Reshaping an antibody interface against Gar1

The target is the H/ACA RNA-protein complex protein Gar1 from the Asgard group: MNLRRLGKVLHVSKTGSIILRTQKIPGIGTSVVDKSLDRIGTVSDVFGPVTHPYVAVSPANNVDTDRLVNRVLYLYEG

The starting binder is an antibody Fv: VH: QVQLKESGPGLVAPSQSLSITCTVSGFSITDSAFNWVRQPPGKGLEWLGMILFDDSQYYNSALKSRLSISKDNSKSQVFLKMNSLHTDDTARYYCARVSPVNPSYWGQGTTLTVSS VL: DIQMTQSPASLSASVGETVTITCRASGNINDFLAWYQQKQGKSPQLLVYYASDLADGVPSRFSGSGSGTQYSLKINSLQPEDFGSYYCQHFIFGQRTFGGGTKLEIK

The predicted pose of the binder on its target:
Amino acid sequence: MNLRRLGKVLHVSKTGSIILRTQKIPGIGTSVVDKSLDRIGTVSDVFGPVTHPYVAVSPANNVDTDRLVNRVLYLYEG
Amino acid sequence: QVQLKESGPGLVAPSQSLSITCTVSGFSITDSAFNWVRQPPGKGLEWLGMILFDDSQYYNSALKSRLSISKDNSKSQVFLKMNSLHTDDTARYYCARVSPVNPSYWGQGTTLTVSS
Amino acid sequence: DIQMTQSPASLSASVGETVTITCRASGNINDFLAWYQQKQGKSPQLLVYYASDLADGVPSRFSGSGSGTQYSLKINSLQPEDFGSYYCQHFIFGQRTFGGGTKLEIK
Repeated sequence: MNLRRLGKVLHVSKTGSIILRTQKIPGIGTSVVDKSLDRIGTVSDVFGPVTHPYVAVSPANNVDTDRLVNRVLYLYEG
Repeated sequence: QVQLKESGPGLVAPSQSLSITCTVSGFSITDSAFNWVRQPPGKGLEWLGMILFDDSQYYNSALKSRLSISKDNSKSQVFLKMNSLHTDDTARYYCARVSPVNPSYWGQGTTLTVSS
Repeated sequence: DIQMTQSPASLSASVGETVTITCRASGNINDFLAWYQQKQGKSPQLLVYYASDLADGVPSRFSGSGSGTQYSLKINSLQPEDFGSYYCQHFIFGQRTFGGGTKLEIK
């Protein structure tokens, strides 16, 4: 199992997406986890500047997205 | 109200197998990772293994050959099996979901005694 | 596998004192370290994740620090409810190993 740092959560969008900034562009559809390895959601979009893009993560069910602000999330390869 | 509850045989003879069930109520287990941890009487914690949301399993390398972890999302249950029991396997066995951002949940543990 | 050496094994201190517990990993764990508290007769509880991030609800008198192979848990202004056992744990690459534990007794 490879756990790769995605980035720190900046905020939650008006539509409920978790917004992060990253240097390592993830694939759309990649699962996103916290360090406890709970599934947080799925990468739904990558946008903004090429060198420091933003990533939108569509949250999994029952995720309290407000508690994620300033937490580091990871890409789960599986 | 969230609860994790371990259920096991209590007493088992050496060389036999252990099966412990963790029954989870109060939330869906589908997206959570679960850990199994044991603690011999008067001793420290020992991690046994975990199962992830996608059924991937990881085990304590010293015990891997004897362990099997599985789950059934529809029954809200996580299972631990351990083969070839020794008296050294006498311990309290816990299931746990640990989160730095959400409340962590531990079962109360169930005691296993391995004795002739 | 990476082993965790935790010290001291036991510690006595008075209310109001500051104590420090240490863990040493046999290889670099890149801050993938947690601290747990276990009060007598209870299940363990998470205190610190990511070496220094307090879990929600944990009092600010607890702090974690360190990097690489050496990590510490500090408890400022010790309170009576802090007695019990403390464990570090690394969690690198789907492996997890607890330290041997520290029993903290309040004088």

The site centres on a target loop running through Asp34, Lys35, Ser36, Leu37, Asp38 and Arg39. Nearby lie strand residues Ser31, Val33, Arg71 and Tyr76, a second loop from Ala60 to Asp64, and helical Arg67 and Leu68. Numbering is sequential along each chain, with no antibody scheme applied. All structures and changes in binding are predicted, not measured. Each variant is built on and compared with the reference, the best design up to that point.

We begin with heavy-chain F53Y. In CDR-H2, Phe53 rests against target Ser31, Val33, Arg39 and Tyr76. If F53Y is introduced, binding is predicted to weaken sharply. No reliable pose emerges, but the added hydroxyl may find neither room nor a partner among these residues.

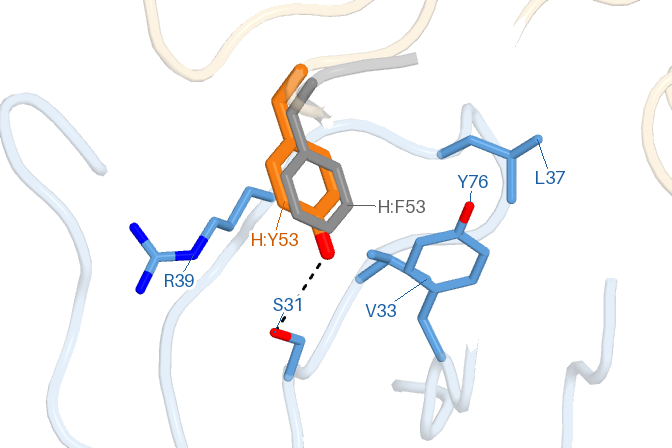
Heavy-chain F53Y beside target Ser31, Val33, Leu37, Arg39 and Tyr76, with the old side chain gray, the new one orange and the target blue. Here and below, any dashes link polar atoms that lie close in one sampled model; a bond that most other predictions lack is treated as absent in the text.

Next, heavy-chain L52N is paired with light-chain F93R. Leu52 lies against target Leu37 and Tyr76, while Phe93, in CDR-L3, only grazes target Met1. This variant shows much poorer predicted binding, and its placement is uncertain. Both changes put polar groups beside hydrophobic neighbours, so either could be responsible.

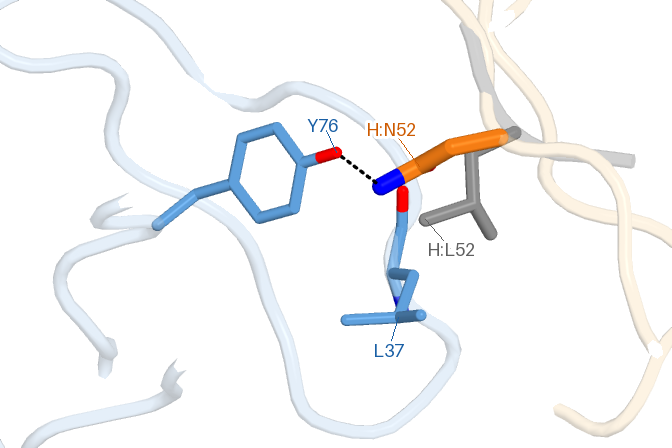
Heavy-chain L52N with target Leu37 and Tyr76.

Heavy-chain F53L replaces the ring between target Val33, Arg39 and Tyr76 with a branched aliphatic group. Predicted binding goes down steeply, without a dependable pose. Hydrophobicity alone seems insufficient here, and the flat shape of phenylalanine probably matters.

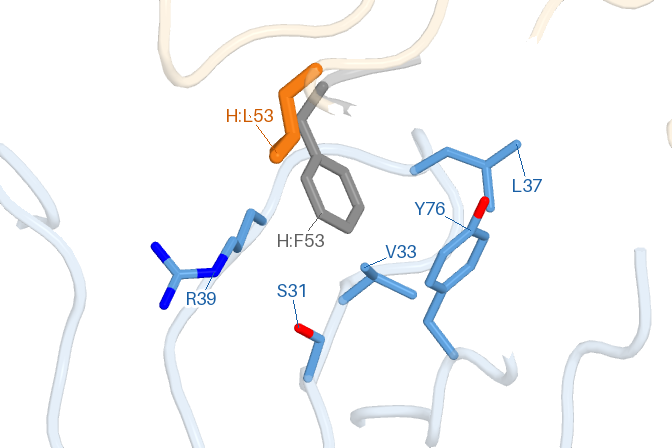
Heavy-chain F53L laid onto the earlier pose, with target Ser31, Val33, Leu37, Arg39 and Tyr76.

Heavy-chain D54P comes with light-chain Y49W. Asp54 hydrogen-bonds to target Tyr76, and Tyr49, a framework residue, touches target Ser36. According to the model, the pair greatly decreases binding and leaves the pose unresolved. Proline cannot supply that side-chain hydrogen bond and constrains the loop, while tryptophan adds bulk; their effects cannot be separated.

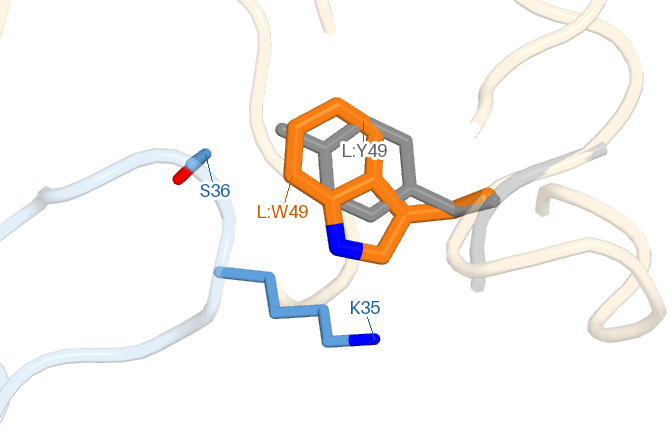
Light-chain Y49W laid onto the earlier pose, with target Lys35 and Ser36.

Heavy-chain V101T is combined with light-chain F93L. Val101, in CDR-H3, sits against target Leu68 and Arg71, and Phe93 has only its glancing contact with target Met1. The modelled interface binds better, and this becomes the reference. Thr101 keeps Leu68 and adds a hydrogen bond to target Asp34, while Leu93 brushes target Met1 and Leu37. Threonine offers a hydroxyl in nearly the shape of valine, which plausibly suits this mixed surface, though the credit belongs to the pair.

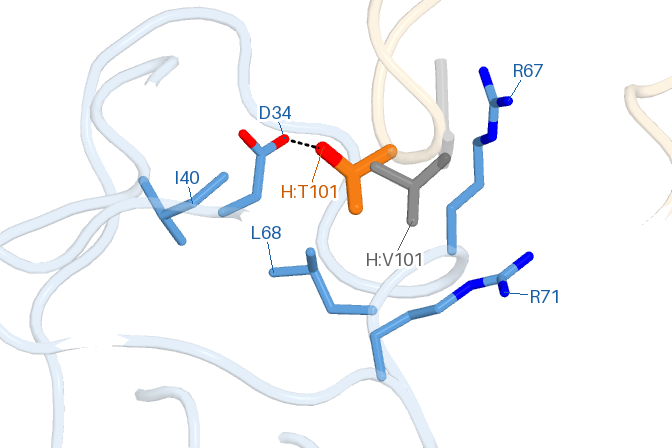
Heavy-chain V101T with target Asp34, Ile40, Arg67, Leu68 and Arg71.

Light-chain F32Y alters a CDR-L1 ring that lies against target Lys35. It renders the binder more potent in the prediction and is carried forward. Tyr32 retains that packing, extends it to target Ser36 and hydrogen-bonds to the Lys35 backbone. The hydroxyl likely anchors the ring to the loop. Several contacts elsewhere also differ in this new reference.

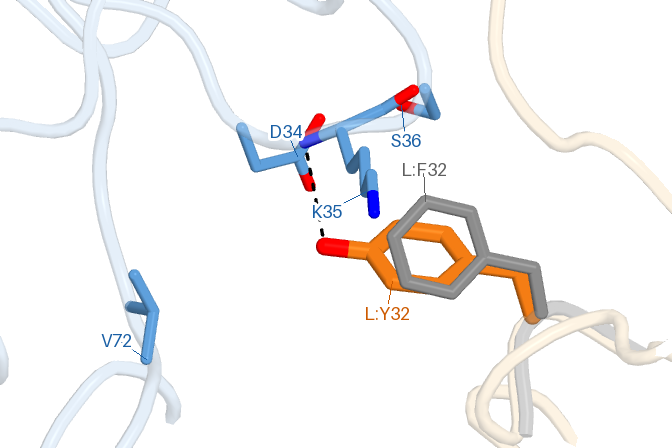
Light-chain F32Y, with the old binder laid onto the new pose, beside target Asp34, Lys35, Ser36 and Val72.

Heavy-chain F53S and D54F together move the aromatic ring one position along. Phe53 now contacts target Ser31, Arg39 and Tyr76, and Asp54 still bonds to Tyr76. With both introduced, binding is expected to weaken greatly. Ser53 scarcely reaches Arg39, and Phe54 meets Tyr76 without a hydrogen bond. A ring next door apparently cannot make up for those losses.

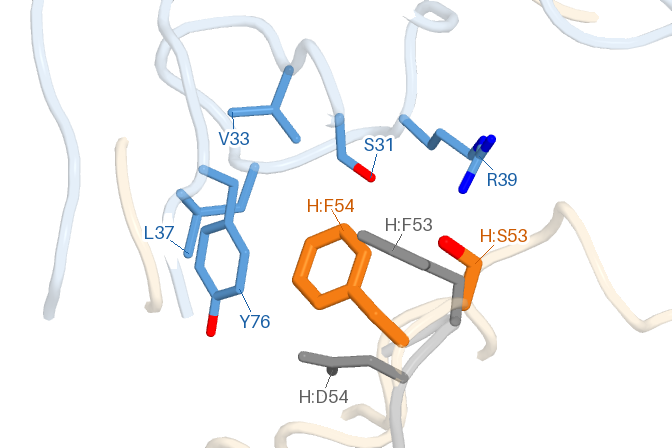
Heavy-chain F53S and D54F with target Ser31, Val33, Leu37, Arg39 and Tyr76.

Light-chain F91Q changes a CDR-L3 residue resting on target Ser36. The variant shows far poorer computed binding. With no trustworthy pose, there are no contacts to explain why.

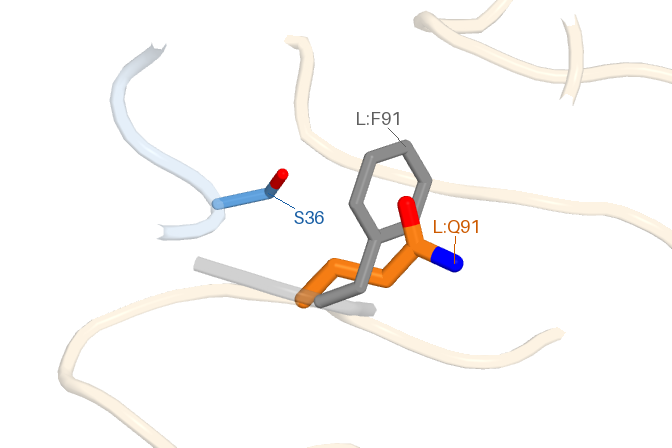
Light-chain F91Q laid onto the earlier pose, with target Ser36.

Light-chain F91T swaps the same ring on target Ser36 for a short, branched alcohol. Predicted binding goes down. Thr91 hydrogen-bonds to Ser36 through both backbone and side chain, so the contacts do not account for the loss, and added hydrogen bonds are no guarantee of a gain.

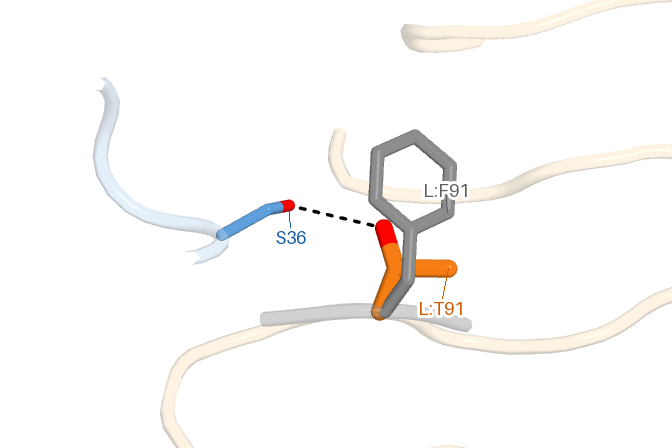
Light-chain F91T with target Ser36.

Heavy-chain S99E accompanies light-chain Y50D. Ser99, in CDR-H3, hydrogen-bonds to target Asp38, and Tyr50, in CDR-L2, leans on target Arg71. According to the model, these changes strongly decrease binding. Asp50 forms salt bridges with target Lys35 and Arg71, but Glu99 brings a negative charge close to Asp38. Repulsion in place of a hydrogen bond is the likelier cause, although losing the tyrosine ring may contribute.

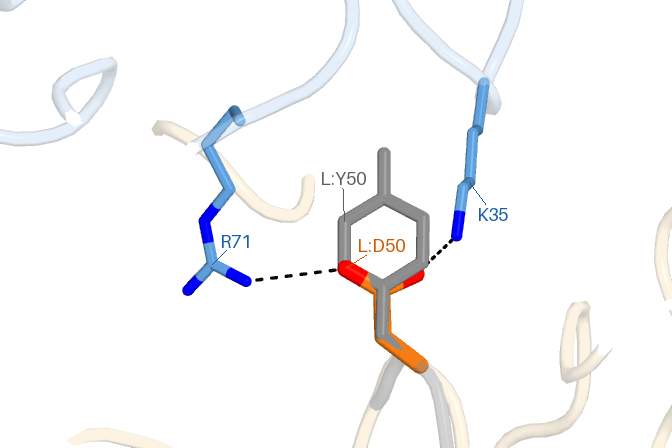
Light-chain Y50D, with the old binder laid onto the new pose, beside target Lys35 and Arg71.

Light-chain Y32K replaces the tyrosine that covers target Lys35 and Ser36 and bonds to the Lys35 backbone. The interface is predicted to bind worse. Lys32 makes no lasting contact, as might be expected of a flexible cation beside another lysine. Elsewhere, light-chain Asp53 switches its salt bridge from target Arg71 to Lys35, and heavy-chain Thr101 trades packing on target Leu68 for a backbone hydrogen bond to Arg67.

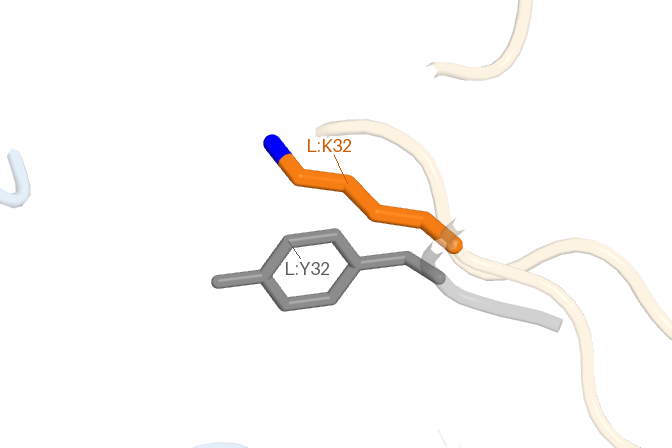
Light-chain Y32K, with the old binder laid onto the new pose and no target residue near enough to draw.

Heavy-chain F53Q puts an amide where the ring meets target Ser31, Arg39 and Tyr76. In the model it renders the binder much less potent, with no convincing pose. Taken with tyrosine, leucine and serine, this suggests a surface that wants a plain aromatic ring.

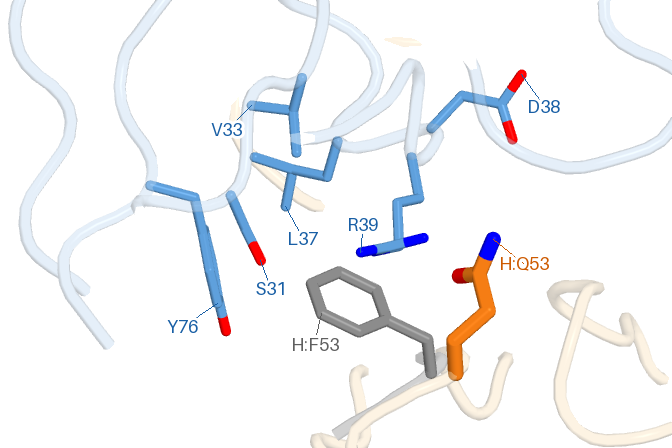
Heavy-chain F53Q laid onto the earlier pose, with target Ser31, Val33, Leu37, Asp38, Arg39 and Tyr76.

Heavy-chain T101V is joined by light-chain L93G. In the reference, Thr101 touches target Leu68 and shares a backbone hydrogen bond with target Asp64, while Leu93 shares one with target Lys35. If both are introduced, binding is predicted to weaken. Val101 contacts target Leu68 and Arg71, Gly93 only skims target Met1, and both backbone bonds disappear. These side chains may help position their loops, but again neither is tested alone.

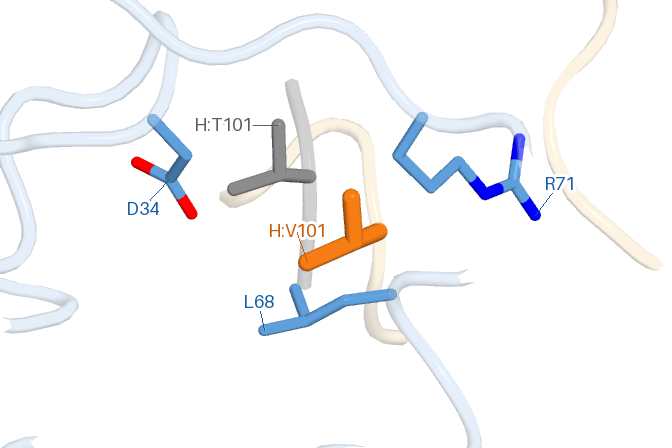
Heavy-chain T101V, with the old binder laid onto the new pose, beside target Asp34, Leu68 and Arg71.

Heavy-chain Y58W and light-chain Y49W enlarge two rings. Tyr58, in CDR-H2, lies on target Leu37, and Tyr49 now packs against and hydrogen-bonds to target Arg67. The variant shows much poorer modelled binding. Trp58 contacts target Met1 instead and Trp49 contacts target Ser36, so both former partners are lost. Perhaps the larger rings do not fit where the tyrosines sit.

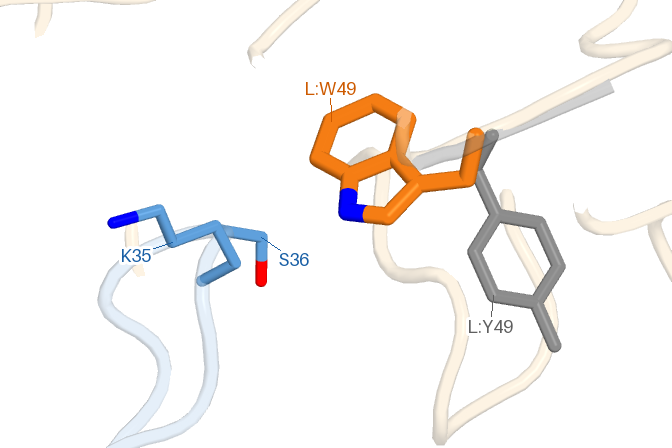
Light-chain Y49W, with the old binder laid onto the new pose, beside target Lys35 and Ser36.

Heavy-chain D31V is paired with light-chain Y32F. Asp31, in CDR-H1, forms a salt bridge with target Arg39, and Tyr32 holds the target Lys35 backbone. Computed binding falls a long way. Val31 makes only a backbone hydrogen bond with Arg39, and Phe32 lies against target Lys35 and Tyr74 without its hydroxyl, although light-chain Tyr50 picks up a bond to the Lys35 backbone. The earlier single change already favors tyrosine at 32, and losing the salt bridge probably adds to the cost.

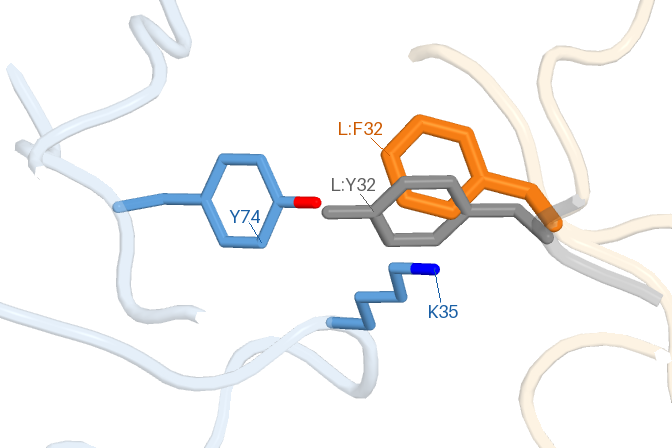
Light-chain Y32F, with the old binder laid onto the new pose, beside target Lys35 and Tyr74.

Heavy-chain N102Q comes with light-chain N30D. Asn102, in CDR-H3, touches target Asn62 and bonds to the target Val63 backbone, while Asn30, in CDR-L1, hardly reaches target Lys35. According to the model, the pair increases binding, and it becomes the reference. Gln102 rests on Asn62 and Val63 without that bond, Asp30 forms a salt bridge with Lys35, and heavy-chain Pro100 gains a backbone hydrogen bond to target Arg67. The new charge pair is an attractive explanation, but it is not isolated.

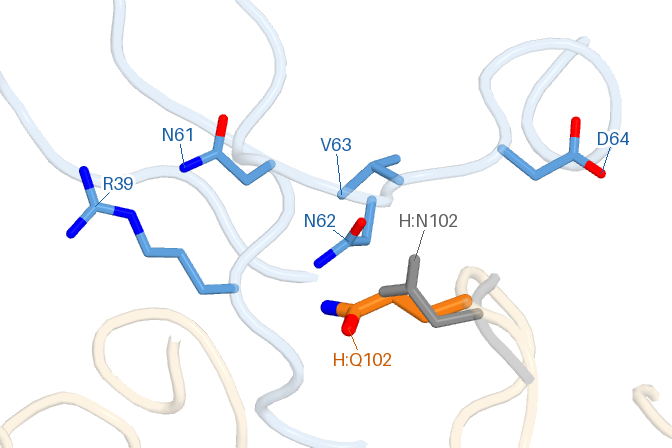
Heavy-chain N102Q with target Arg39, Asn61, Asn62, Val63 and Asp64.

Light-chain F91S reduces the ring on target Ser36 to a small alcohol. The interface is predicted to bind better, and the change is kept. Ser91 itself only brushes target Lys35 and Ser36. Heavy-chain Phe27 and Ser28 now reach target Asn62 and Pro100 meets Ser36, while heavy-chain Ser56 loses its bond to target Tyr76 and Gln102 leaves target Val63. The Fv may settle differently, but the local contacts do not explain why serine helps where threonine and glutamine, tried on an earlier reference, do not.

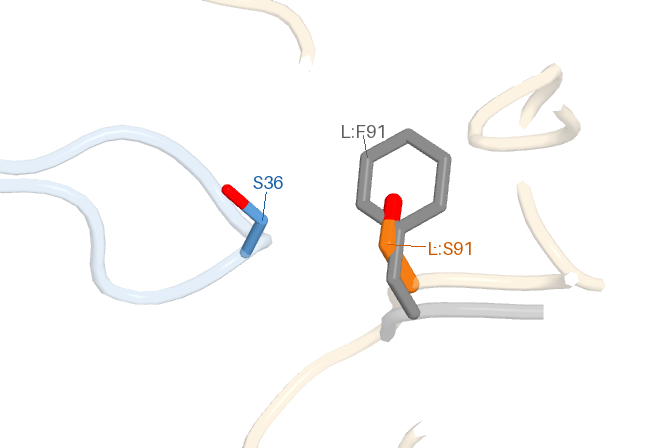
Light-chain F91S with target Ser36.

This variant is the best overall, with a confidently modelled interface and far better predicted binding than the start. It carries heavy-chain V101T and N102Q and light-chain N30D, F32Y, F91S and F93L: VH: QVQLKESGPGLVAPSQSLSITCTVSGFSITDSAFNWVRQPPGKGLEWLGMILFDDSQYYNSALKSRLSISKDNSKSQVFLKMNSLHTDDTARYYCARVSPTQPSYWGQGTTLTVSS VL: DIQMTQSPASLSASVGETVTITCRASGNIDDYLAWYQQKQGKSPQLLVYYASDLADGVPSRFSGSGSGTQYSLKINSLQPEDFGSYYCQHSILGQRTFGGGTKLEIK

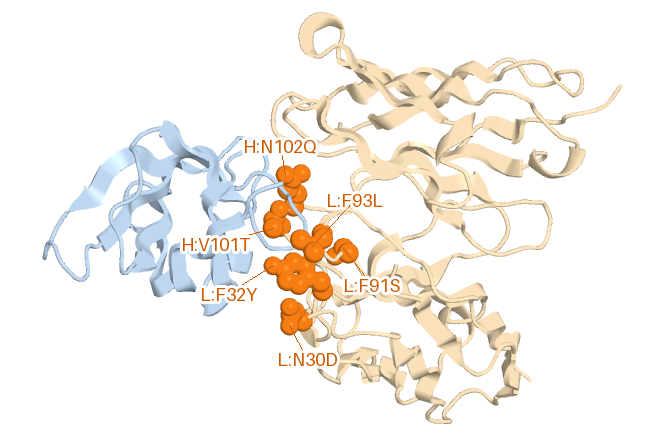
The final complex, with the target pale blue, the binder pale orange and side chains that differ from the start as orange spheres.

For this target, the predictions favor a binder that holds the Asp34 to Arg39 loop with both chains. The firmest preferences are phenylalanine at heavy-chain 53, against target Arg39 and Tyr76, and tyrosine at light-chain 32, bonded to the target Lys35 backbone. Serine is the preferred residue tried at light-chain 91. On the weaker evidence of paired changes, they favor aspartates at heavy-chain 31 and light-chain 30, facing target Arg39 and Lys35, and at heavy-chain 54, bonding to target Tyr76. They likewise favor heavy-chain Leu52 and Tyr58 over target Leu37, a small neutral hydroxyl at heavy-chain 99 beside target Asp38, and heavy-chain Thr101 and Gln102 with light-chain Leu93. They disfavor lysine at light-chain 32, glutamine or threonine at light-chain 91 and, less certainly, an acid next to target Asp38 or tryptophan at light-chain 49 and heavy-chain 58.